Researcher: The target is a DUF2971 domain-containing protein from Gammaproteobacteria: MILYQYRGNIHDNSKQDKKFFIDLITNGSIKFTNPIDFNDPFDCYPNSWGNEIHQGELPHAVVDSCNYMLQKALSQIVGVTCFTPHNDRMLMWSHYASQHKGICIGFDTDILIKECDKNSHGSPVIHSLKKVIYTDERPCERDADKFIKKSTEWGYENEYRLISCAVKGTPQWGPGVWEIPEKSIKEVIFGARIPQEIQKELVRKIKQFRSDIKLKKAVLDSYTYKIIIEDLDLQPDIAPMTGSLIGPNGNIDF

The starting design is a 93-residue minibinder: MSKEKLQKVLELLEKKINEDAGDFKDYMQSIKNGDDDDDDDDDYDFDDEDIKILEKYRETGDNELFFELFLRNQSKIADKMLEKYKKFLKKNL

Here is the predicted structure of the unmutated complex.
Amino acid sequence: MILYQYRGNIHDNSKQDKKFFIDLITNGSIKFTNPIDFNDPFDCYPNSWGNEIHQGELPHAVVDSCNYMLQKALSQIVGVTCFTPHNDRMLMWSHYASQHKGICIGFDTDILIKECDKNSHGSPVIHSLKKVIYTDERPCERDADKFIKKSTEWGYENEYRLISCAVKGTPQWGPGVWEIPEKSIKEVIFGARIPQEIQKELVRKIKQFRSDIKLKKAVLDSYTYKIIIEDLDLQPDIAPMTGSLIGPNGNIDF
Amino acid sequence: MSKEKLQKVLELLEKKINEDAGDFKDYMQSIKNGDDDDDDDDDYDFDDEDIKILEKYRETGDNELFFELFLRNQSKIADKMLEKYKKFLKKNL
Repeated sequence: MILYQYRGNIHDNSKQDKKFFIDLITNGSIKFTNPIDFNDPFDCYPNSWGNEIHQGELPHAVVDSCNYMLQKALSQIVGVTCFTPHNDRMLMWSHYASQHKGICIGFDTDILIKECDKNSHGSPVIHSLKKVIYTDERPCERDADKFIKKSTEWGYENEYRLISCAVKGTPQWGPGVWEIPEKSIKEVIFGARIPQEIQKELVRKIKQFRSDIKLKKAVLDSYTYKIIIEDLDLQPDIAPMTGSLIGPNGNIDF
Repeated sequence: MSKEKLQKVLELLEKKINEDAGDFKDYMQSIKNGDDDDDDDDDYDFDDEDIKILEKYRETGDNELFFELFLRNQSKIADKMLEKYKKFLKKNL
């Protein structure tokens, strides 16, 4: 199954994101995020103190501080990388791909999971690909699904998670940047507003290192609020003096 | 209670929380590596279901089973930690 990740800041040379992308396609690496750093403060943040705390045994402010300290400590032993089956969600391009200026990367998850353990040198890496459960009831610490539950407000993402447990003394566990099979990376989709010079640079590097990666482009539909994904290699080179419906920055030229 | 005394109590608790989380991480590493022959009757209360999951994990190498075992034991440890921390806070506040 092909699953996708959106990447931002690729256009910004003051950021490391382009370098991380080049490393991903050449060496096969992916970031597992510390759950405490997720954009939704409810995500991976269970209520560990239960109803008995509401019976007044401890001040609420103290309980809140202790829950944060506990969850912060426990989150550093779990790394999460998130995927979606959707490469055409306008809100995800806006939120996760620098307002359509970034990219979307397609992974073959059958290759990724099957081959991932073969690439783990000296560190036992644990990967569990799970579909996120959307619910309006927050998990407690005892909930076995606490790392894969989110508010129904996020349901449009249809998220999948690959989860890894941290082992003390190894950067390949939990949060961090891990080796994955580079052949699991199957496609790169350029955002509708990616600067042309950045797109040309990335196309050149991808063709140099991974000519097998399929290149695609996100295009604005003329009549609906839909993102259309087209093959990039089928688009002709357009001279600067000729009209094009897709400009050098991914905008439609008029 | 003074703001400074509360801060000191919370700092001590944070240190203990980080130590306990580290100990759990080390324990699960030893189970993953197969180093626990002398006794997994140690610090973590494996019930009959945990033993079944562990045995099947060692037979198959299925990482889903190890992850299930990890989550089950993290939840048990969190319960023990929470009871200990509640007692610590009540004694020091």

How does it sit?

Modeller: Binder helix 1 lies along the target helix bearing V62, M69 and I77. Binder helix 3 reaches from the target's S128 past F147 and E141 to W49. Every structure and binding effect here is computed, and none is measured. This design is our initial reference. Edited positions are always the binder's, and the residues they touch are the target's.

Researcher: Take L to F at position 6, K to D at 25, K to H at 90 and L to V at 93. L6 rests on V62, K25 on I77, K90 pairs with E57, and L93 grazes V62. Is binding gained or reduced?

Modeller: Greatly reduced, by prediction. The binder shifts: F6 meets P59, D25 engages K72 and Q76, and H90 and V93 lack steady partners. The new polar bonds probably cannot repay the disturbed helix 1 packing.

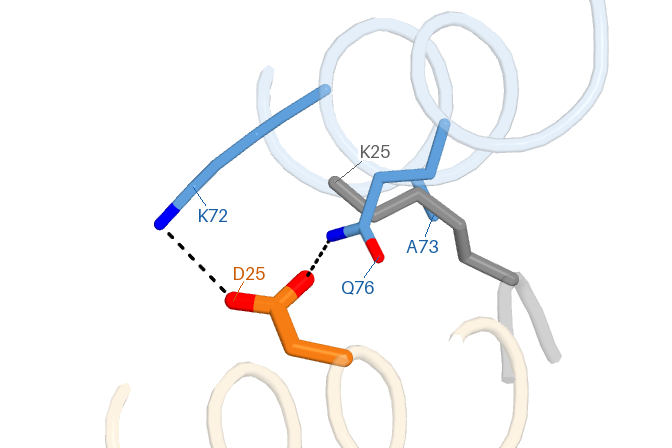
K to D at 25 near K72 and Q76, old binder overlaid on the new pose, with old side chain gray, new orange and target blue. These views use one predicted model apiece and draw its polar contacts as dashes; the text goes by what most predictions agree on, which may be fewer bonds.

Researcher: Next, F to Y at 67, L to D at 71, S to W at 75 and L to N at 82. F67 touches I163 and C165; L71, F147; S75, E141 and R142; L82, S48, W49 and L70. Good idea or bad?

Modeller: Bad; predicted binding plummets, and no reliable placement emerges. Making several greasy contacts polar may be responsible.

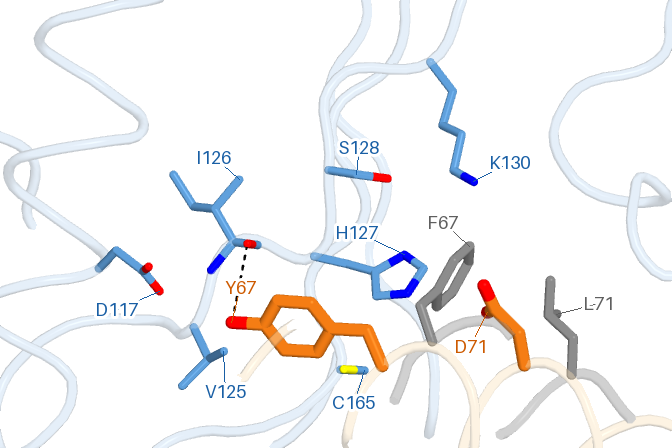
F to Y at 67 and L to D at 71, with H127 and C165.

Researcher: Verdict on L to M at 13, K to H at 25 and L to Q at 89? L13 covers C66 and M69; K25, I77; L89, W49, L58 and V62.

Modeller: Strongly detrimental, as modelled. The pose slips, M13 disengages, H25 moves to S123 and V167, and Q89 only brushes L58 and P59. Both leucines may help hold the alignment.

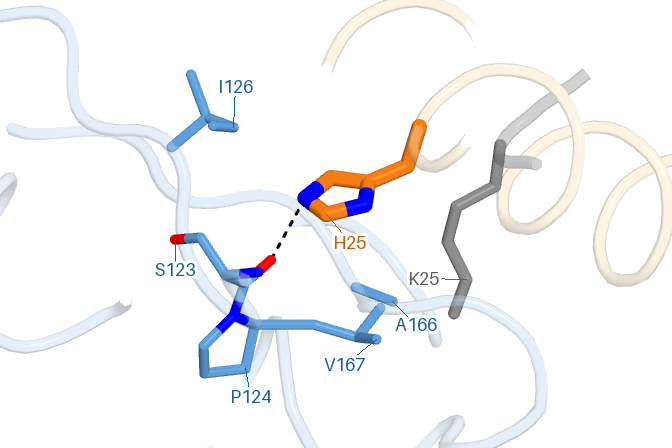
K to H at 25 near S123 and V167, old binder overlaid on the new pose.

Researcher: Would one anticipate weaker binding from L to G at 13, N to M at 33 and L to D at 71? L13 sits on C66 and M69, L71 on F147, and N33 is free.

Modeller: Yes, much weaker binding is anticipated. The binder docks differently, with D71 pairing with R142 and neither G13 nor M33 engaged. Glycine removes packing and destabilizes helices, which probably contributes.

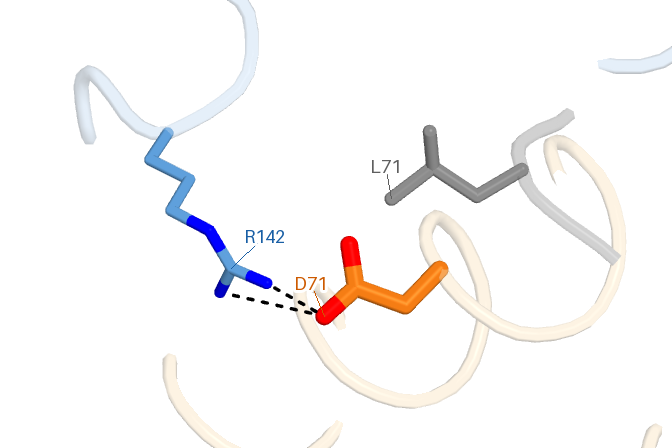
L to D at 71 beside R142, old binder overlaid on the new pose.

Researcher: Gain or loss with L to D at 13, K to L at 25 and K to Y at 90, whose partners are C66 and M69, I77, and E57 respectively?

Modeller: A large predicted loss. In a shifted pose, L25 touches I77, V167 and K168, but D13 detaches and Y90 merely skims L58. A carboxylate likely suits the greasy C66 patch poorly.

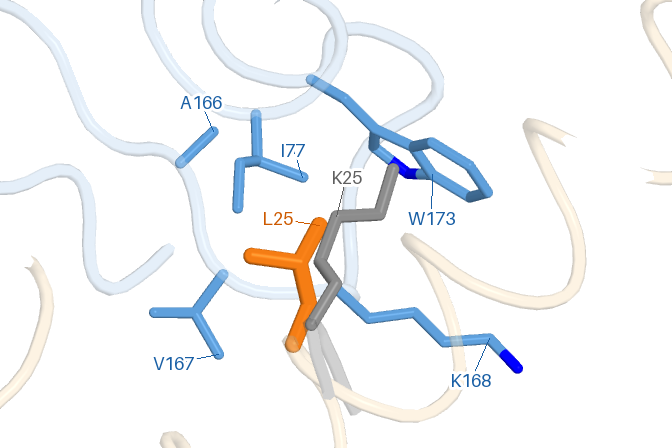
K to L at 25 among I77, V167 and K168.

Researcher: Is it a good idea to try L to F at 6, E to P at 14, I to M at 17 and A to S at 78? L6 meets V62; E14, M69; I17, M69 and L70; A78, E141.

Modeller: No, expected affinity falls steeply, with no dependable pose. Proline breaking helix 1 is a plausible cause, though not isolated.

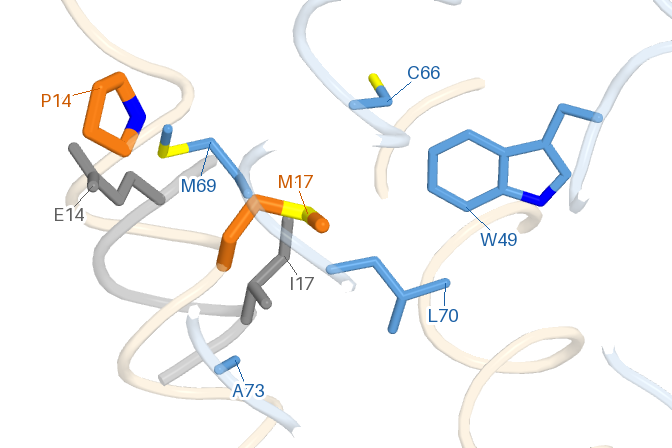
I to M at 17 and E to P at 14, by M69 and L70.

Researcher: Your verdict on E to H at 64, L to Q at 71 and K to R at 90? E64 bonds to S128 and K130, L71 touches F147, and K90 pairs with E57.

Modeller: Neutral in the prediction, so the reference stays. H64 hydrogen-bonds to the backbone of H127, Q71 to that of A144, and R90 pairs with E52 and E57. These bonds may offset those lost.

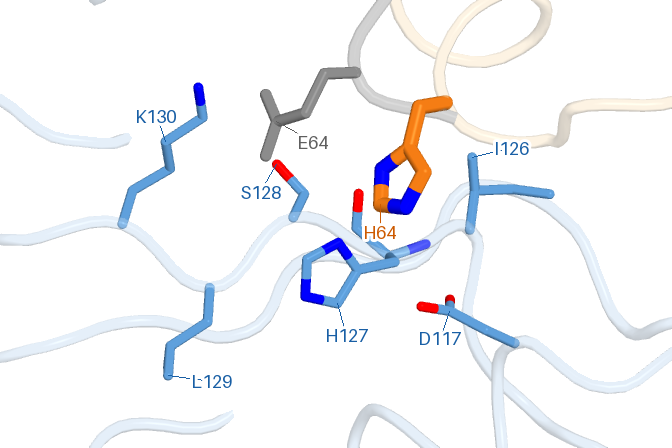
E to H at 64 near H127 and S128.

Researcher: Should we anticipate poorer binding with D to E at 26, N to Y at 33, E to Q at 64 and F to L at 70? D26 and N33 are free, E64 holds S128 and K130, and F70 covers I77, V78 and C165.

Modeller: No, comparable binding is anticipated. E26 stays free, Y33 reaches K168, Q64 barely meets H127, and L70 of the binder keeps I77 and C165. The K130 salt bridge seems dispensable.

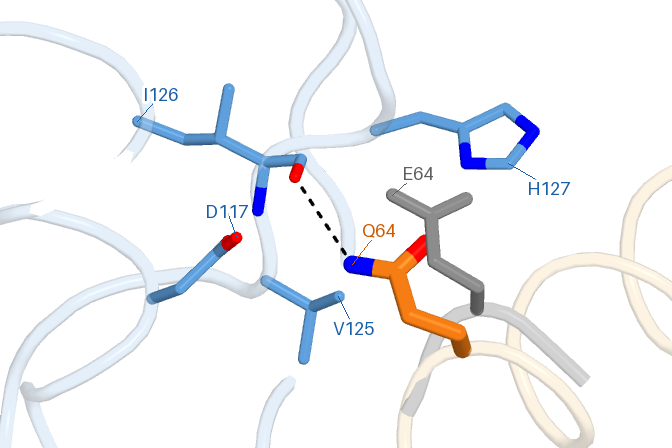
E to Q at 64 near H127, old binder overlaid on the new pose.

Researcher: Does binding rise or fall with D to E at 26, N to L at 33 and L to W at 82? Only L82 has steady partners: S48, W49 and L70.

Modeller: Neither; it's predicted to be about unchanged. E26 and L33 remain free, while W82 contacts W49, E52, V63 and C66. That pocket apparently accommodates a large ring.

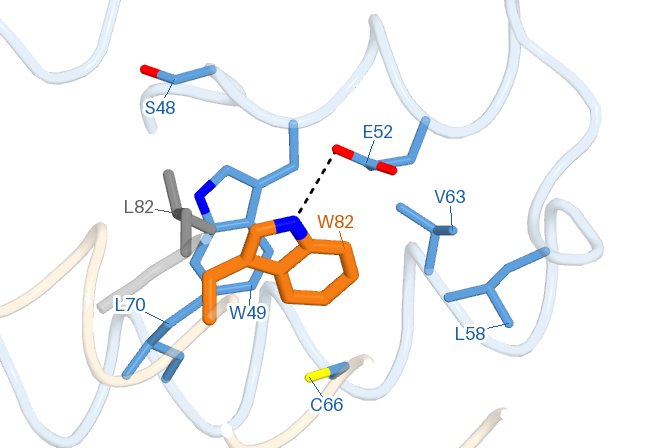
L to W at 82 among W49, V63 and C66.

Researcher: Good or bad: I to L at 17, N to V at 18 and F to I at 66? I17 spans M69 and L70, N18 grazes A73, and F66 has no steady partner.

Modeller: Bad; modelled binding drops. The pose moves, L17 keeps only M69, V18 disengages, and I66 finds H127 and T170. Isoleucine's shape may fit better at 17.

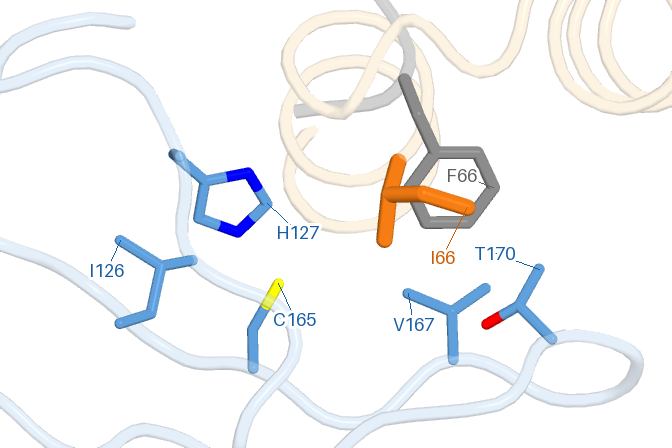
F to I at 66 beside H127 and T170.

Researcher: What's the verdict on E to D at 64, Q to R at 74, L to F at 82 and K to L at 86? E64 holds S128 and K130; Q74, L74 and K146; L82, S48, W49 and L70; K86, W49.

Modeller: Beneficial, by prediction, and this mutant becomes the reference. D64 hydrogen-bonds to S128's side chain and backbone. R74 pairs with E141, bonds to Q71 and L74's backbone, and lies against F147, despite K146's nearby positive charge. F82 adds C66 and N67, and L86 meets H54. Arginine's reach and the ring's fuller fit may both help, but neither is tested alone.

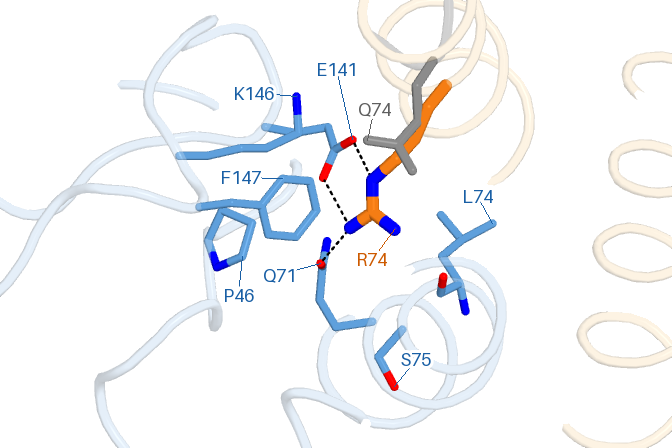
Q to R at 74 among Q71, E141, K146 and F147.

Researcher: Would you expect weaker binding from D to Y at 64, A to I at 78 and F to N at 82? D64 grips S128, A78 touches E141, and F82 fills the W49 pocket.

Modeller: Yes, weaker is expected. Y64 moves to V125 and H127, and I78 adds L70 and L74. N82 bonds to S48's backbone and retains W49 but abandons C66, N67 and L70, probably underfilling the pocket.

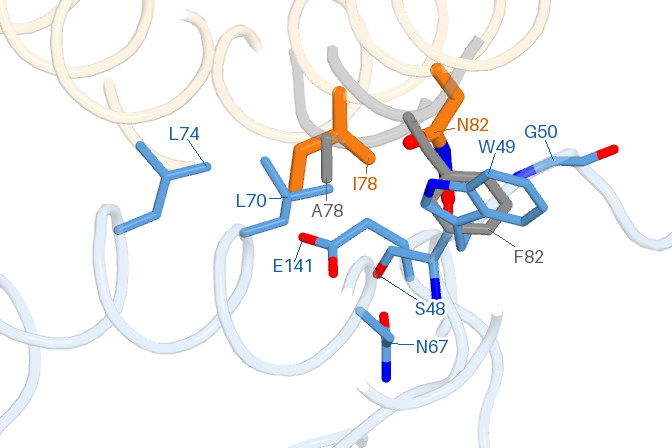
F to N at 82 and A to I at 78, with W49, L70 and E141.

Researcher: Is binding gained or reduced with L to V at 6, F to Y at 66 and L to Y at 89? In this reference, L6 grazes V62, F66 touches C165, and L89 covers L58, V62 and C66.

Modeller: Sharply reduced, as computed. V6 still grazes V62, Y66 adds hydrogen bonds to V167 and T170, and Y89 loses C66. The contacts don't explain so large a drop.

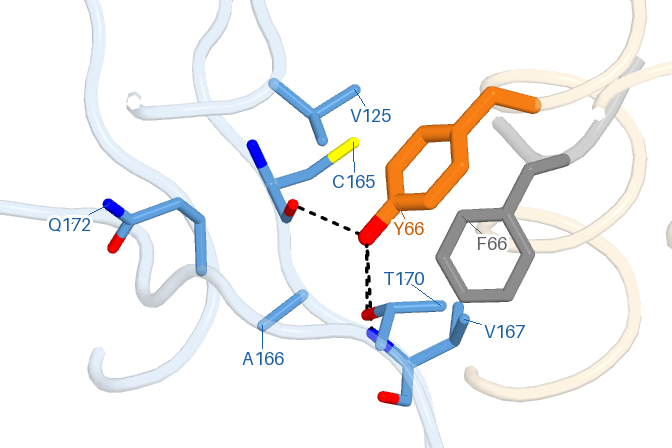
F to Y at 66 near C165, V167 and T170.

Researcher: Consider D to E at 64, R to Q at 74 and S to D at 75. D64 bonds to S128, R74 pairs with E141, and S75 bonds to E141 and K146. Good idea?

Modeller: Bad idea; predicted affinity declines. E64 pairs with K130 and Q74 bonds to L74 and K146, but both Q74 and D75 lose E141, D75 touching R142 instead. Giving up that glutamate probably hurts.

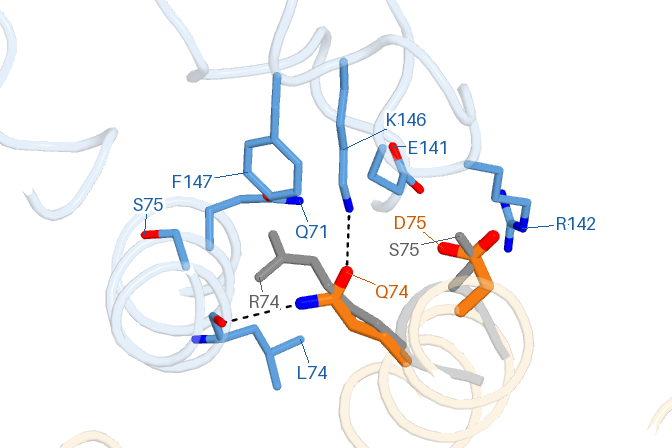
R to Q at 74 and S to D at 75, near E141 and R142.

Researcher: Verdict on I to F at 17, M to W at 28, L to Y at 71 and L to V at 89? I17 touches M69 and L70; M28, W173; L71, F147; L89, L58, V62 and C66.

Modeller: Highly detrimental in the model, with no trustworthy pose. The added rings may crowd the interface.

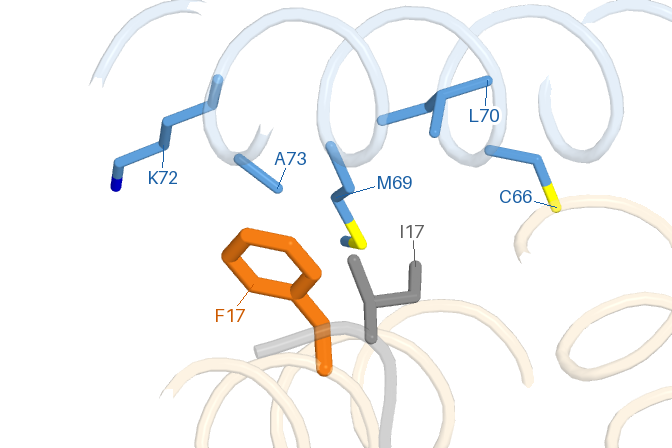
I to F at 17 by M69 and L70.

Researcher: Would one anticipate weaker binding with L to F at 10, D to E at 26 and E to K at 83? L10 just reaches M69, and the others are free.

Modeller: No, better binding is anticipated, making this the reference. F10 spreads over V62, S65 and M69. E26 stays free, and K83 lands near the like-charged R142, so the ring is the likeliest contributor.

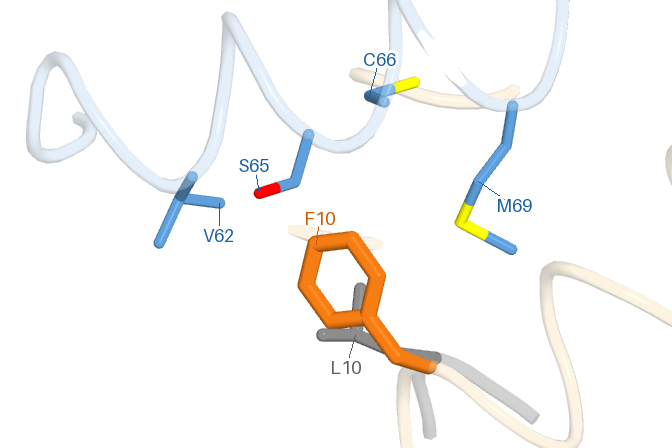
L to F at 10 against V62, S65 and M69.

Researcher: Gain or loss from F to H at 10, I to V at 17, R to S at 74 and L to I at 86? F10 covers V62, S65 and M69; I17, M69 and L70; R74 pairs with E141; L86 grazes H54, L58 and V63.

Modeller: A heavy predicted loss. I86 settles on H54 and L58, and H10 bonds to S65 but loses V62. V17 and S74 hardly reach their partners, suggesting they are too short.

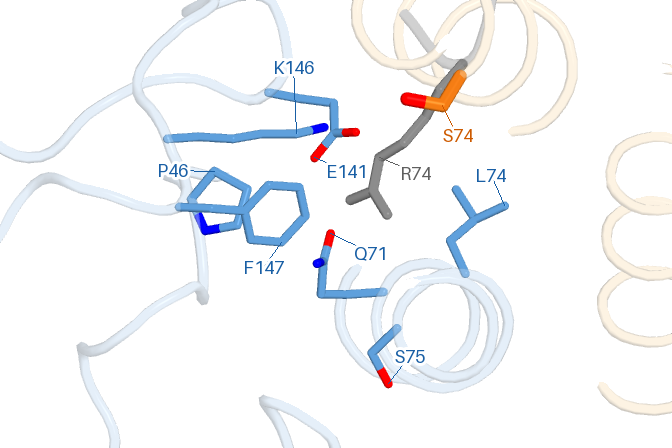
R to S at 74 near E141, K146 and F147.

Researcher: Which design comes out best?

Modeller: The one carrying F10, E26, D64, R74, F82, K83 and L86, predicted to bind far better than the start: MSKEKLQKVFELLEKKINEDAGDFKEYMQSIKNGDDDDDDDDDYDFDDEDIKILEKYRETGDNDLFFELFLRNRSKIADKMFKKYLKFLKKNL

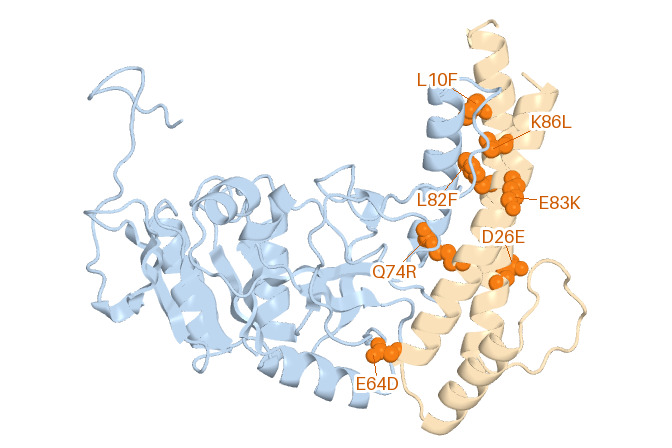
The final complex, target pale blue and binder pale orange, with side chains changed from the start as orange spheres.

Researcher: What does this target want from a binder?

Modeller: The predictions favor hydrophobic side chains along its V62 to I77 helix: binder F10, L13 and I17 on one helix, with L89 and an aromatic at 82, by target W49, on the other. They also favor binder R74 and S75 against target E141. Binder F67 and L71 cover target I163 and F147 in the best design, although glutamine at 71 seems tolerable, as are several residues at 64. The predictions discourage glycine or proline in helix 1, aspartate at 13 or 71, asparagine at 82, and shortening 17 or 74. Since the edits come in groups, each of these preferences is an inference.